# Mutations in a minibinder against a RelE family toxin

The target is a type II toxin-antitoxin system RelE family toxin from Hyphomicrobiales.

Target sequence: MKVRITVEATYGDGLKALPPDRKKAANRAILKFAEEPGLPSLRFRPLRGQPNFYIINPTKGDRIILRMDGPDLYAVVDVGPHDNVYRRWDR

Starting binder: MTDEQEFEQAINRFKLLLYYHKGALDDKAKPGLSKKERKGIKESIEEVEQDLIKQAKKIIKAWKAAQ

This is the structural model for those sequences.
């Protein structure tokens, strides 16, 4: 089932830390999430310790952080290498 | 989704392309790029600029449908 997305400037800030191919993969993952959030390769799951926040994997080494703002509505709020993202979000 | 929601989704897809475009422009401005790296970044910029034009047309279409 499709979901709706919004995109915040903090996603753009996170994108700066990625090389070009991984920036492209991040955008593609967001589009796939909007069309098919249950796609296994995305590994859509809650962010431990952060209510209403979720994670998907655009690549093996990267993470995108989503905030649920309503039923089937997610804001894209961060992206980066998993160590950097987990450190920012206390994981 | 409603027509209004489809319009908003078209806008948000455009935002994704803009954030990528900004990142690519920043990459192009970095010192120390090889000639091959600079060429690849330039090609990515050209590709996303074409994608932006296509997405702008979808925004207009979705806007009209929402009226």

All structures and binding effects here are computed predictions, not laboratory measurements.

## L16R

L16R, in the binder's first helix, is predicted to be strongly deleterious. Leucine lies against target V7, Y11, N27, I30 and L31, a mostly hydrophobic patch. With arginine, the binder docks differently, and the new side chain touches target T10 and forms a salt bridge with D13. The original patch probably cannot bury so long a charged group. The starting binder remains the parent, the best design so far, on which each candidate is built and against which it is judged.

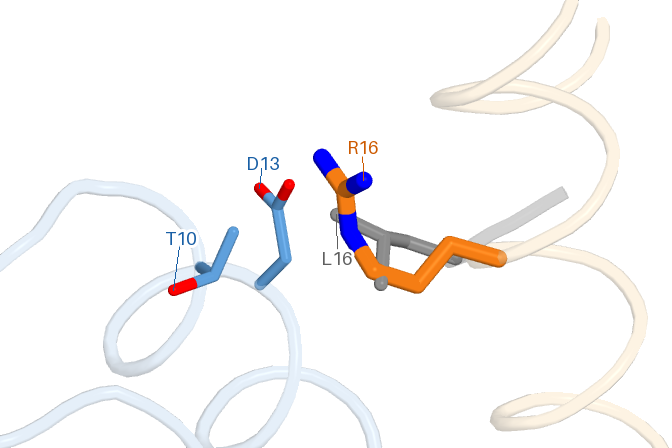
L16R near target T10 and D13, with the old binder laid onto the new pose (old side chain gray, new orange, target residues blue). Only one of the repeated predictions is pictured each time, with dashes for its possible hydrogen bonds; the text counts only contacts that most of the models share.

## Q9Y

Q9Y, earlier in the same helix, brings a predicted gain and is carried forward. Glutamine touches target R4 and hydrogen-bonds to the backbone of I5, whereas tyrosine rests against I5 and A34. Binder E8 gains a salt bridge to target R4, while binder R13 loses one to target E35. The benefit may come from this wider rearrangement rather than from the ring itself.

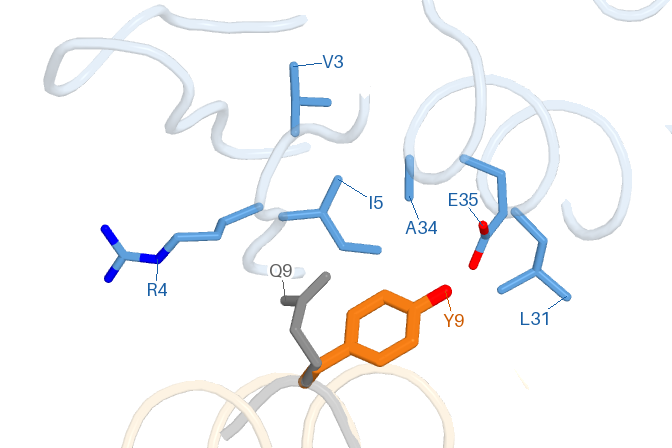
Q9Y among target residues including R4, I5 and A34.

## N12Y

N12Y is predicted to be highly damaging. From the first helix, asparagine contacts T6 and V7 on a target strand and hydrogen-bonds to the V7 backbone. Tyrosine meets target R4 instead, and the binder shifts. A small amide suits exposed backbone, and the ring is probably too bulky to replace it.

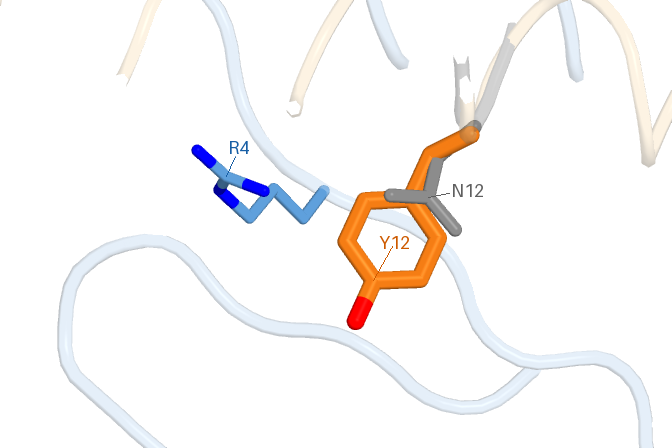
N12Y beside target R4, with the old binder laid onto the new pose.

## E47L

A large predicted loss follows E47L, in the second helix. Glutamate forms a salt bridge with target K24, which leucine cannot do, and the candidate has no reliably modelled placement. The charge pair may help hold the binder in position.

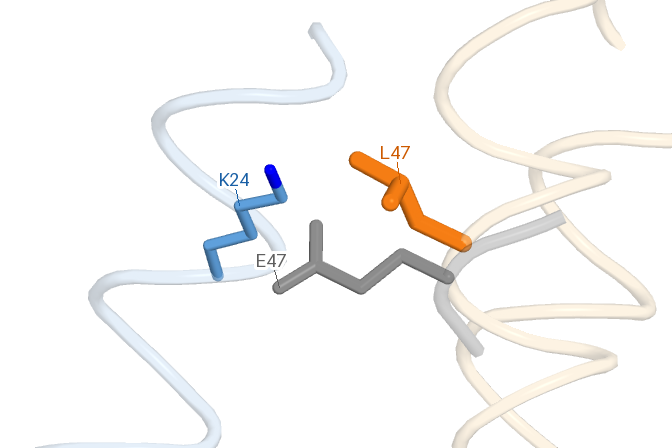
E47L with target K24.

## L16V

L16V is predicted to be strongly beneficial and joins Q9Y in the parent. Valine keeps leucine's contacts with target V7, I30 and L31 but gives up Y11 and N27. Elsewhere, a salt bridge forms between binder E6 and target K2, and the one between binder E8 and target R4 disappears. A smaller side chain that is still hydrophobic may let the helix sit more comfortably on this patch.

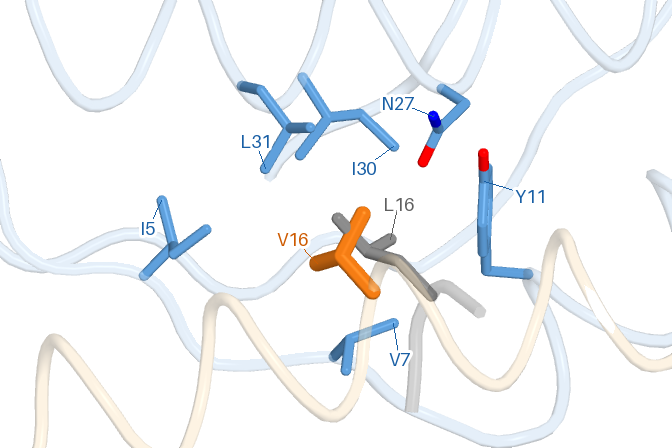
L16V among target residues including V7, I30 and L31.

## Y20E

One turn further along, Y20E gives a large predicted loss. Tyrosine lies against target K23, K24 and N27. Glutamate keeps N27 and pairs with target R28, but leaves both lysines, and binder Y19 loses its hydrogen bond to the backbone of target A9. The new salt bridge apparently cannot replace a ring resting along the lysines' hydrocarbon stems.

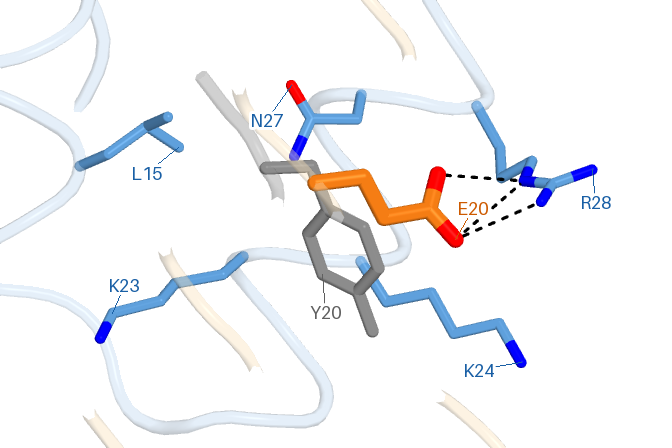
Y20E with target L15, K23, K24, N27 and R28.

## L17W

The first-helix mutation L17W is predicted to be severely damaging. Leucine only grazes target N27 and L31, while tryptophan presses against both. However, binder R13 loses its packing and backbone hydrogen bond with target L31, and binder E6 loses its salt bridge to target K2. The large ring may gain its contacts at its neighbors' expense.

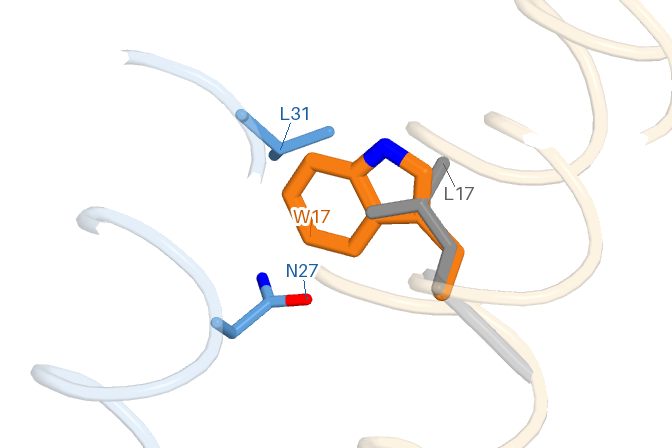
L17W beside target N27 and L31.

## M1Q

M1Q, in the binder's N-terminal loop, is predicted to be deleterious. Methionine rests on target R4, but glutamine merely brushes target M1 and K2. The binder shifts, and its Q5 also leaves target R4. Methionine's nonpolar chain may help steady this end against the arginine's stem.

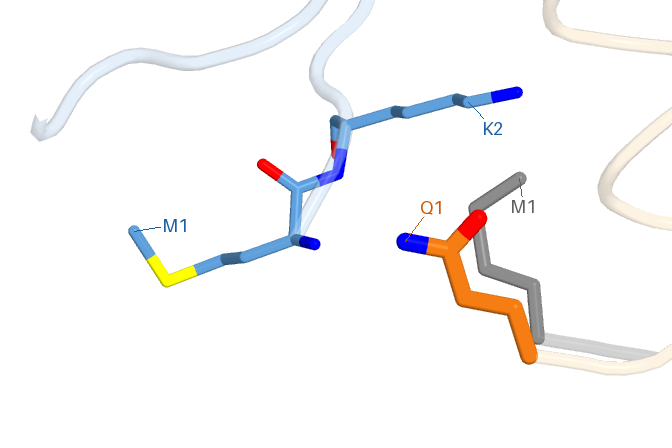
M1Q near target M1 and K2, with the old binder laid onto the new pose.

## Y9D

Y9D is predicted to be neutral, and the parent keeps tyrosine. In this parent, Y9 touches target K2 and A34 and hydrogen-bonds to E35 and the A34 backbone. Aspartate trades these for contact with target R4. The contacts do not explain why the trade costs so little, but the ring appears dispensable here.

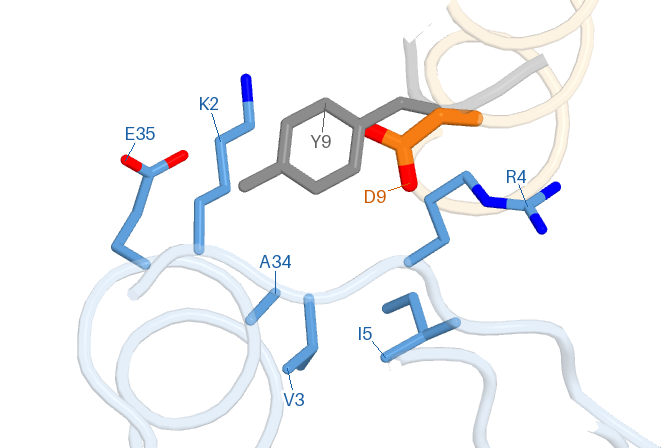
Y9D among target residues including K2, R4, A34 and E35.

## Q5E

Near the start of the first helix, Q5E is predicted to be tolerated, with no clear change, and is not adopted. Both side chains lie against target R4, and glutamate adds a salt bridge to it. The cost of drawing the charges out of water may offset their attraction.

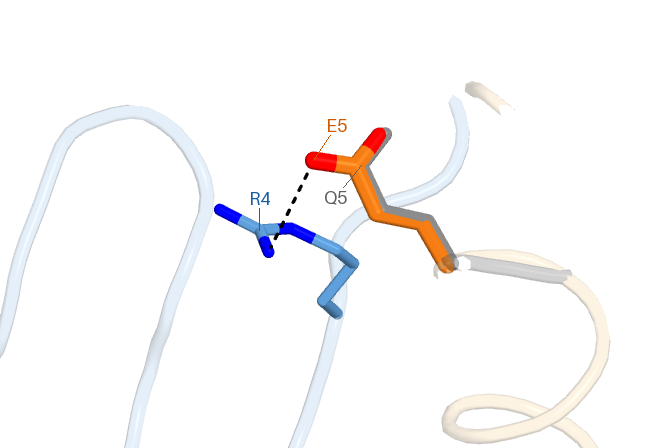
Q5E beside target R4.

## D27E

D27E, at the far end of the first helix, is predicted to be strongly deleterious. Aspartate touches target P20 and K23 and forms a salt bridge with the lysine. With glutamate, the complex cannot be modelled confidently. Since the charge is unchanged, the extra methylene probably spoils the fit.

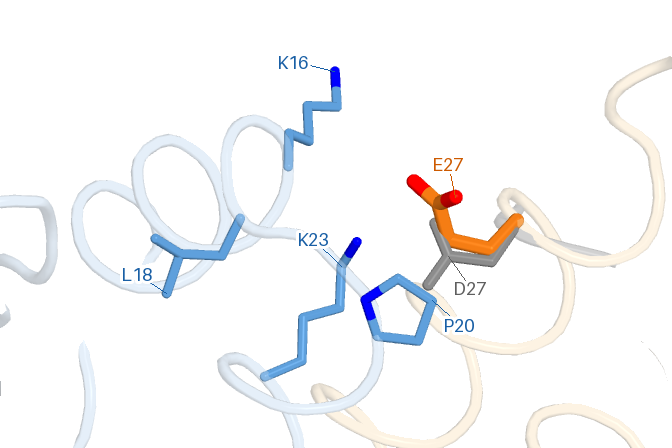
D27E laid onto the parent's pose, with target K16, L18, P20 and K23.

## D27A

D27A also produces a large predicted loss. Alanine removes the carboxylate that pairs with target K23, and the binder's placement is again uncertain. Together, the two mutations suggest that this position needs both a negative charge and a short reach.

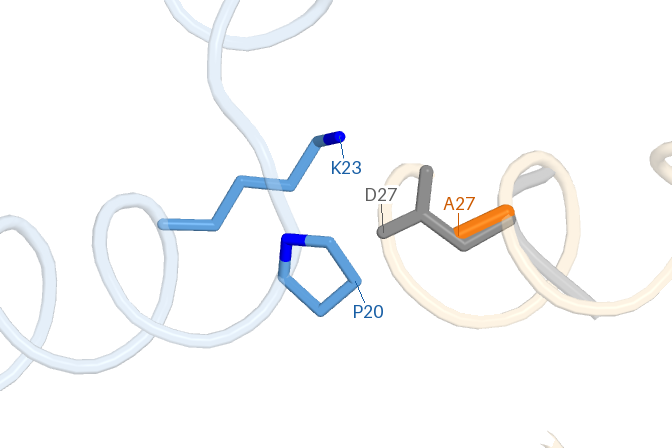
D27A laid onto the parent's pose, with target P20 and K23.

## E47G

E47G is predicted to be highly damaging. The salt bridge to target K24 disappears, glycine makes no lasting target contact, and the binder shifts. Glycine can also destabilize a helix, but helix-friendly leucine fares badly here too, so the missing charge is the likelier shared cause.

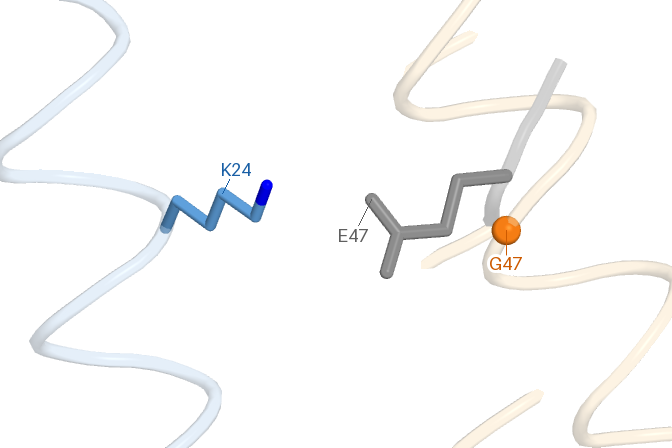
E47G with target K24.

## N12R

For N12R, the predicted loss is large. In this parent, asparagine touches target I5 and T6 and hydrogen-bonds to the I5 backbone. Arginine yields no dependable model of the complex. Like tyrosine, it may be too large to sit so close to the strand.

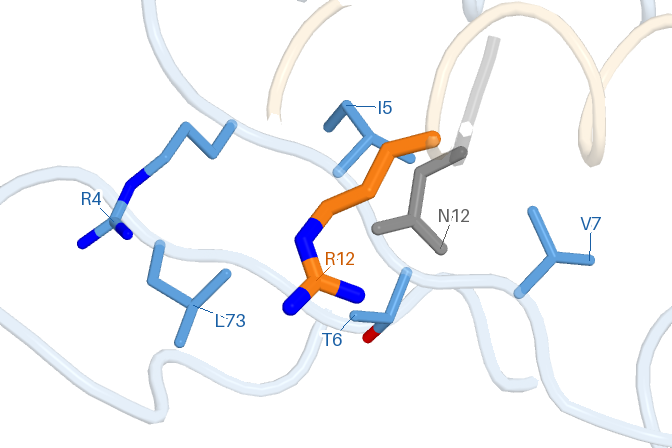
N12R with target R4, I5, T6, V7 and L73.

## A24L

A24L, in the first helix, is predicted to be advantageous and is kept. Alanine makes no consistent target contact, whereas leucine reaches target P20. Binder Y19 also gains contact with target E8. The longer hydrophobic side chain plausibly fills unused space beside the nonpolar proline ring.

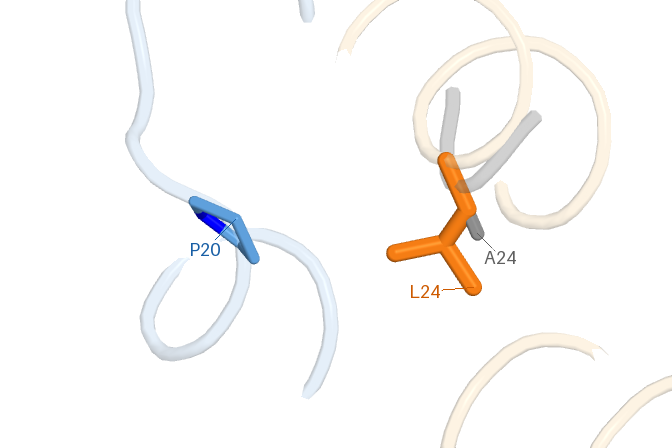
A24L beside target P20.

## K64N

K64N is predicted to be neutral, so the parent stands. Neither residue makes lasting contact with the target from this position late in the second helix, which probably explains the lack of effect.

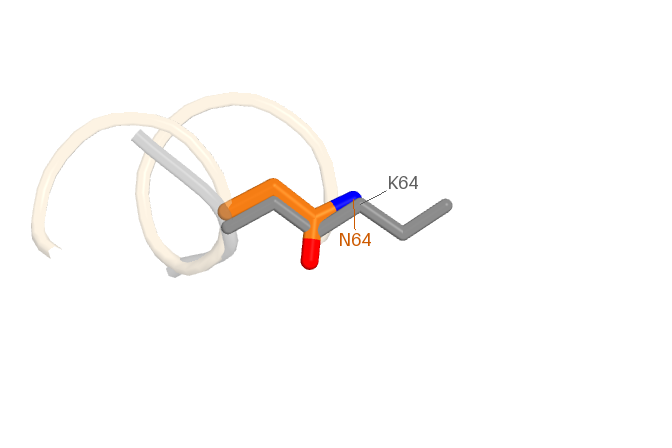
K64N, with no target residue close enough to be drawn.

## The design with Q9Y, L16V and A24L

The best design overall combines Q9Y, L16V and A24L. It shows a large predicted gain over the starting binder, and its interface is modelled with confidence.

Final binder: MTDEQEFEYAINRFKVLLYYHKGLLDDKAKPGLSKKERKGIKESIEEVEQDLIKQAKKIIKAWKAAQ

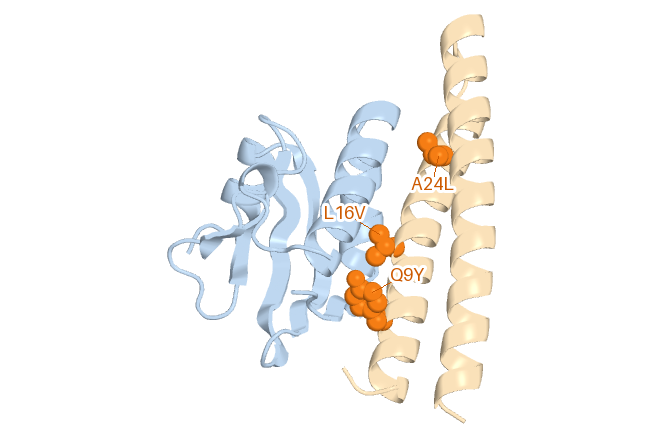
The final complex, with the target pale blue, the binder pale orange and the side chains that differ from the start as orange spheres.

## What the predictions favor

The binder's first helix carries most of the modelled interface. At its center, the predictions favor a compact hydrophobic residue at position 16, facing target V7, I30 and L31, and a small amide at 12, against the target strand. They prefer tyrosine to glutamate at 20, beside target K23 and K24, and leucine to alanine at 24, over target P20. Binder R13 and Y19 also contact the target, but no candidate tests them.

Two acidic binder residues appear important: D27, with its short reach to target K23, and E47, which meets target K24 from the second helix. The N-terminal end is more permissive. Methionine is preferred to glutamine at 1, but position 5 accepts glutamine or glutamate, and at 9 tyrosine improves on glutamine while aspartate does about as well as tyrosine in a later parent.

The predictions argue against arginine at 16, bulkier side chains at 12 or 17, lengthening D27, and removing the charge at 27 or 47. An added salt bridge is not enough by itself, and new packing seems most useful where it leaves neighboring contacts intact.